Biochemist: The target is glycine cleavage system H protein: MNTPKELRYTKEHEWVRVEGENVRIGITDYAQSELGDIVFVELPEVGAEVTANEPFGSVESVKTVSELYAPISGTVVEVNEALNDHPEYVNESPYDKAWMIVVKPNDLSEIDNLLTAEQYEAMINEG

The starting binder is a nanobody, numbered sequentially: QVQLQESGGGLVQAGGSLRLSCKASGITVSIFNMTWYRQAPGKERELVALISSKGKIVTVDSVKGRFTISRDNVQNTVYLEMNNLKPEDTAVYYCNAHNWRLGLEYWGQGTQVTVSS

The two are predicted to dock like this:
């Protein structure tokens, strides 16, 4: 199970990478393994507002549909359009090819509310 | 109240065809992602086909070329046309409506499809 140490995490299995003033968001290796084969990803448009702990999109696997929850409030500045044609990138490369959105946060200090990699690993291993 | 009502199931010989319908009331299907799932006895529910609110269609490999999902916004109904049916297609078929922007998800009660050899 890959849990990069430089990222921050949500209880809903999203990862966050700080990139200057912005943050990049996707779902974890653990999440994709639990969901199974991803067949459809639906994301907001550039310019959309997202609110911490509210849905920003959805993924659909062969097993189920799951909502994606925003780790931080802000404005979407990039969306990964490759996931429209290649939803399998979520399974194959969750931290690299399958980033989902980039957000300009209203308040970057909200990152401090998120889990560290060690805290996230402890959560998923408690079962 | 919101209701998704599946119909059109039944007993059919292998190689035959059926058309399932999912009629919605209380919601407008055109703003939902509409999905057919199926569940065979003793197995997990699995996705069969999806039509998104924007008209994108996804069909799983095991039924690709045989099953076609479509939507009729006037009748507020989603269809699954099933051709060249096989015994392994035997399952209860469920209709699902999902809209993450509204935070809404609805399930129908299912319709049985039985394919005899």

Structural biologist: Every structure and change in binding here is computed from modelled interfaces, not measured.

Biochemist: Does T35K leave the binder's affinity intact?

Structural biologist: Predicted affinity actually increases. In CDR1, Thr35 hydrogen-bonds to target Glu60, whereas lysine lies against it and forms a salt bridge. That charge pairing probably outweighs the lost contact between binder Leu47 and target Val39. This variant becomes the current lead.

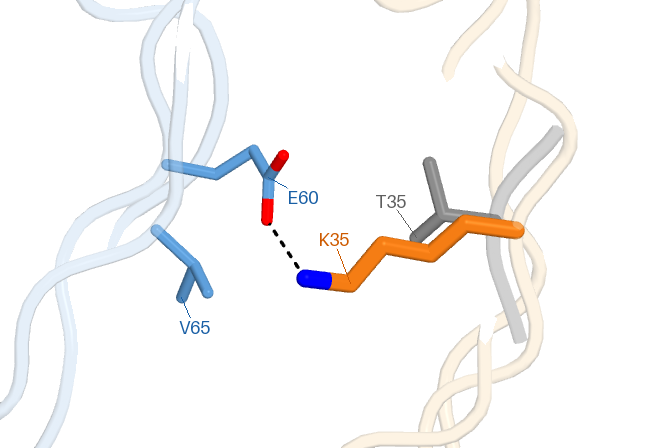
T35K near target Glu60 and Val65, with the old side chain gray, the new one orange and target residues blue. The close-ups each come from a single predicted structure, whose polar contacts are dashed; the text follows the consensus of the predictions, so the two can differ.

Biochemist: Is S53P+E105D tolerated without loss of affinity?

Structural biologist: No, predicted affinity falls sharply, and the nanobody docks differently. Its CDR2 position 53 goes from grazing target Glu42 to grazing Glu67, while CDR3 position 105 loses its faint contact with target Val65. Proline may distort the loop, but the mutations aren't tested separately.

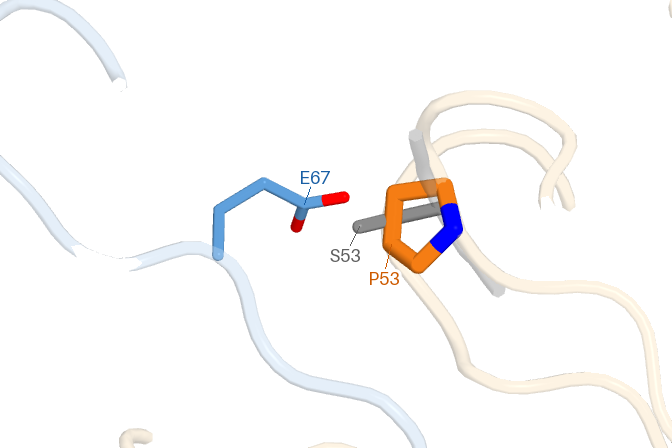
S53P near target Glu67, with the old binder laid onto the new pose.

Biochemist: Does L50F+K56R compromise recognition of the target?

Structural biologist: Yes, severely in the model, which finds no reliable binding mode. In the lead's CDR2, Leu50 rests against target Phe40 and Glu60, and Lys56 lies along Phe40 while hydrogen-bonding to the target's Asn84 backbone. Either bulkier replacement might crowd that patch.

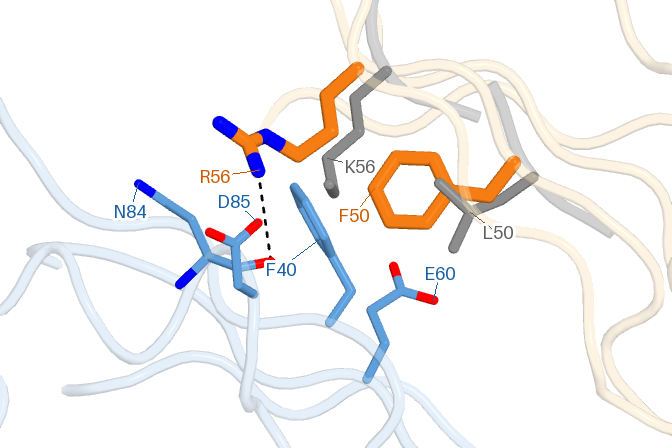
L50F+K56R with target Phe40, Glu60, Asn84 and Asp85.

Biochemist: Does binding survive G103S+E105H intact?

Structural biologist: Yes, and predicted binding improves, so both carry forward. In CDR3, Ser103 brushes target Pro55 and Glu67, where glycine brushed only Glu67. His105 grazes target Val65, as glutamate did. These contacts explain little, though shedding a negative charge near an acidic surface may help.

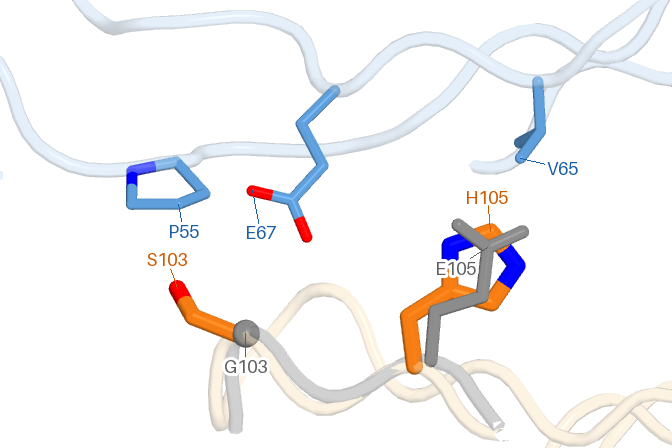
G103S+E105H with target Pro55, Val65 and Glu67.

Biochemist: Does H98N+H105Y leave affinity intact?

Structural biologist: No, predicted affinity drops. His98 in CDR3 contacts target Val65 and hydrogen-bonds to Glu67, but asparagine holds neither. Tyr105 now lies against Glu67 and bonds to it, while binder Trp100 loses touch with it. The new bond apparently can't cover the losses.

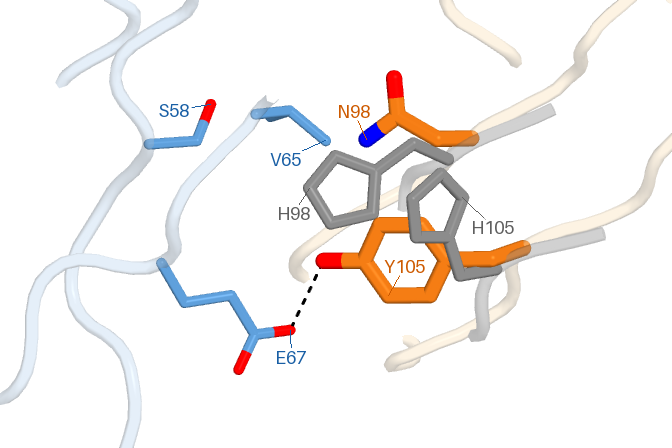
H98N+H105Y with target Ser58, Val65 and Glu67.

Biochemist: Is L50M+V58L tolerated?

Structural biologist: No, some predicted affinity is lost. Met50 keeps target Phe40 but gives up Glu60. Also in CDR2, Val58 touches target Val39 and Phe40, while leucine contacts only Val39. Both replacements remain hydrophobic, so shape seems to matter too.

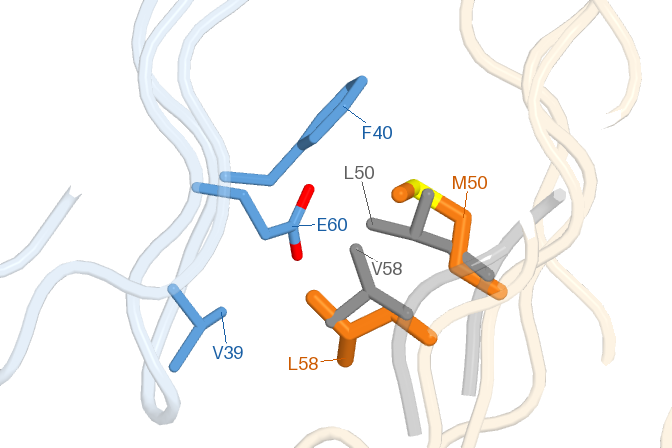
L50M+V58L with target Val39, Phe40 and Glu60.

Biochemist: Does V58N+S103T compromise recognition?

Structural biologist: Yes, predicted recognition suffers badly. Asn58 trades valine's nonpolar contacts for a hydrogen bond to the target's Val39 backbone, and Thr103 adds only a faint touch on target Tyr69. Binder His105 gains a bond to target Glu67, but Trp100 loses that residue and Leu50 loses target Glu60. Poorer hydrophobic packing is a plausible cause.

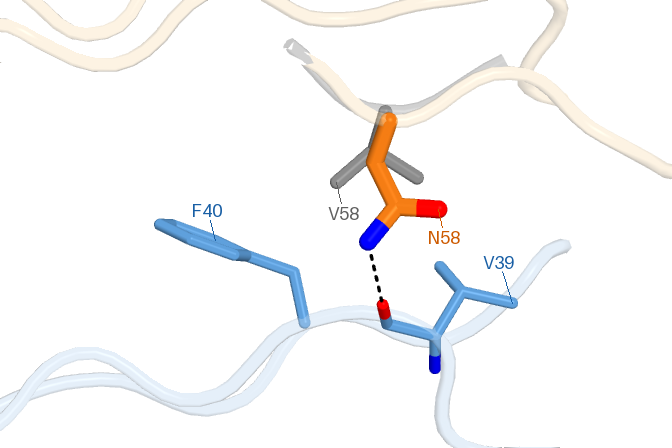
V58N with target Val39 and Phe40.

Biochemist: Does binding survive L50R+S103E?

Structural biologist: No, predicted binding weakens drastically, with no convincing docked arrangement. Arginine puts a long, charged side chain where leucine meets target Phe40, and glutamate brings negative charge where serine brushes target Glu67. Either could be responsible.

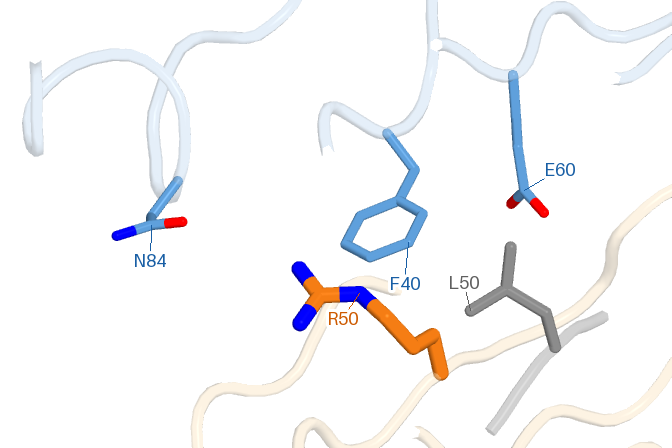
L50R with target Phe40, Glu60 and Asn84.

Biochemist: Does V58S+S103L leave affinity intact?

Structural biologist: No, modelled affinity drops. Like asparagine, Ser58 bonds to the target's Val39 backbone and forfeits valine's packing. Leu103 sits more firmly than serine against target Pro55 and Glu67, and binder His105 again bonds to Glu67 as Trp100 leaves it. Those gains seem insufficient to replace valine's fit.

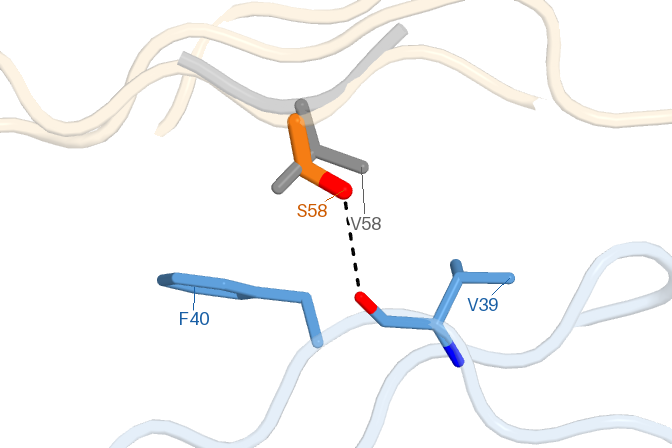
V58S with target Val39 and Phe40.

Biochemist: Is I31D+L102Y tolerated without loss of affinity?

Structural biologist: Yes, and predicted affinity even improves, making this the current lead. Neither position 31 in CDR1 nor 102 in CDR3 contacts the target consistently, before or after. Binder His105 gains its hydrogen bond to target Glu67 and Trp100 loses that contact, but the same exchange occurs in weaker variants. The contacts don't explain this gain.

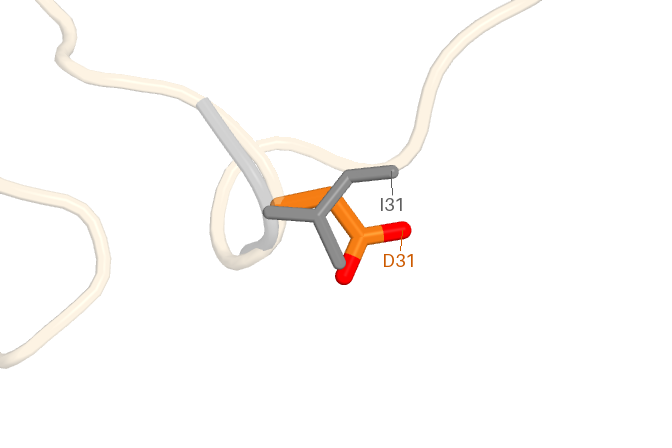
I31D, with no target residue close enough to be drawn.

Biochemist: Does S103H compromise recognition?

Structural biologist: Yes, predicted recognition is compromised. Serine only skims target Pro55, Glu67 and Tyr69, whereas histidine presses against Pro55 and Tyr69 and hydrogen-bonds to Glu67. The cost isn't evident from these contacts, and since this mutation stands alone, it shows that extra contacts needn't improve a design.

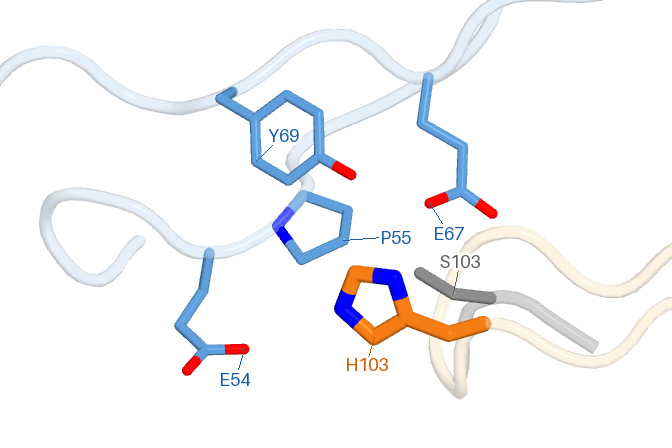
S103H with target Glu54, Pro55, Glu67 and Tyr69.

Biochemist: Does binding survive W100L+S103A intact?

Structural biologist: No, it is predicted to weaken greatly. Trp100 in CDR3 covers target Glu42, Pro55, Phe56, Gly57 and Ser58, and hydrogen-bonds to Glu42. Leucine, smaller and lacking a side-chain donor, loses that bond and Pro55. Ala103 settles against target Glu67, while binder Leu50 and His98 lose target Glu60 and Val65, respectively. Losing the indole is the likelier cause, though it isn't isolated.

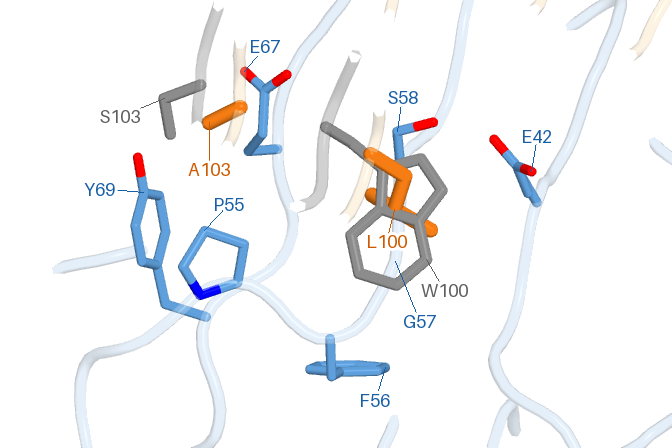
W100L+S103A with target Glu42, Pro55, Phe56, Gly57, Ser58, Glu67 and Tyr69.

Biochemist: Does N33Y+V58L leave affinity intact?

Structural biologist: No, predicted affinity plunges, and the model can't place the binder reliably. Asn33 in CDR1 hydrogen-bonds to target Glu42, where tyrosine may be too large. Leu58 also replaces the valine against target Val39 and Phe40. The earlier Leu58 variant still docks, which casts suspicion on tyrosine without proving it.

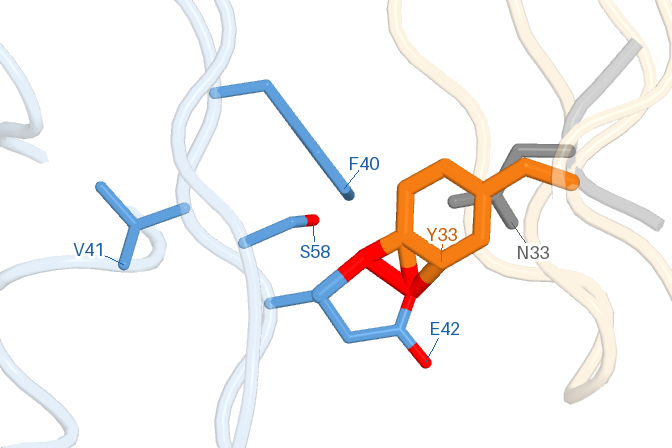
N33Y with target Phe40, Val41, Glu42 and Ser58.

Biochemist: Is V58I tolerated?

Structural biologist: Yes, with predicted affinity essentially unchanged. Isoleucine keeps both target Val39 and Phe40, perhaps because it shares valine's beta-branched, nonpolar shape. With no clear gain, the current lead keeps valine.

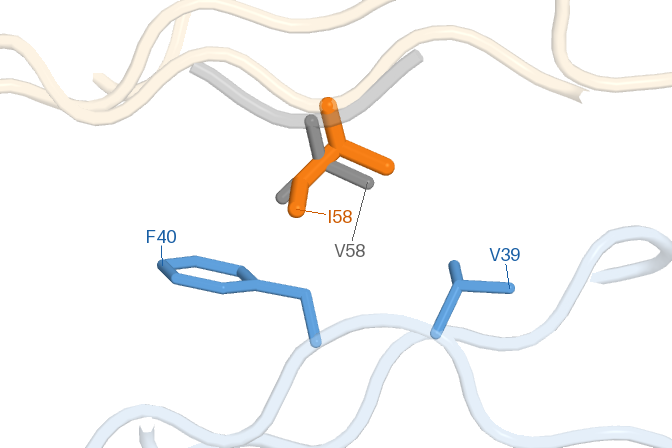
V58I with target Val39 and Phe40.

Biochemist: Does K54R+V58E compromise recognition?

Structural biologist: Yes, heavily, according to the prediction. Lys54 in CDR2 forms a salt bridge with target Glu45, which arginine scarcely reaches despite having the same charge. Glu58 keeps target Phe40 but loses Val39, and sets a charge against a hydrophobic patch. Both changes could contribute.

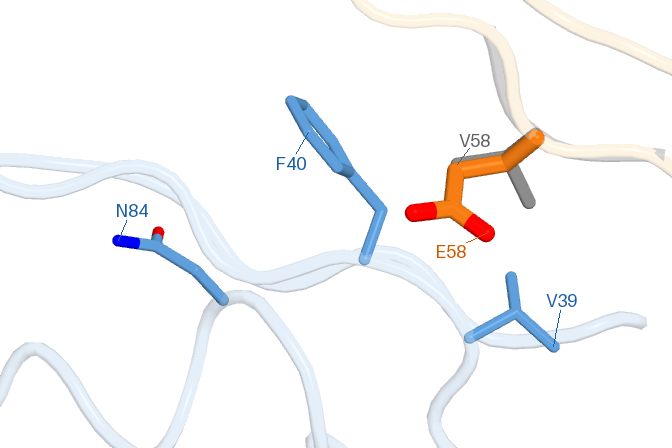
V58E with target Val39, Phe40 and Asn84.

Biochemist: Which design comes out best overall?

Structural biologist: The one carrying I31D+T35K+L102Y+G103S+E105H. Its interface is modelled with confidence, and its predicted binding is far better than the starting design's.

Its sequence is: QVQLQESGGGLVQAGGSLRLSCKASGITVSDFNMKWYRQAPGKERELVALISSKGKIVTVDSVKGRFTISRDNVQNTVYLEMNNLKPEDTAVYYCNAHNWRYSLHYWGQGTQVTVSS

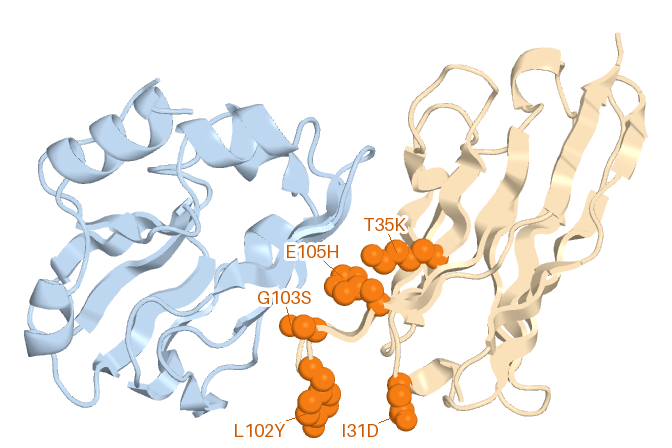
The whole final complex, with the target pale blue, the binder pale orange and side chains that differ from the start as orange spheres.

Biochemist: What does this target want from a binder?

Structural biologist: The predictions favor positive charges and hydrogen-bond donors facing its glutamates. Binder Lys35 and framework Tyr37 meet target Glu60, Lys54 meets Glu45, Asn33 and Trp100 meet Glu42, and His98 and His105 meet Glu67. Of these, only Lys35 has its benefit shown in isolation.

They also favor closely fitted packing. Around target Val39 and Phe40, that means binder Leu50, valine or isoleucine at 58, Ser52 and Lys56. Binder Trp100 supplies a broad aromatic face over target Pro55 to Ser58, and framework Leu47 makes a backbone hydrogen bond with target Val62.

The modelled results argue against polar residues at binder position 58, extra bulk at 33, 50 or 103, a smaller residue at 100, proline at 53, and assuming arginine can replace lysine. Most of those warnings come from paired mutations, so they apply more firmly to the combinations than to any single residue.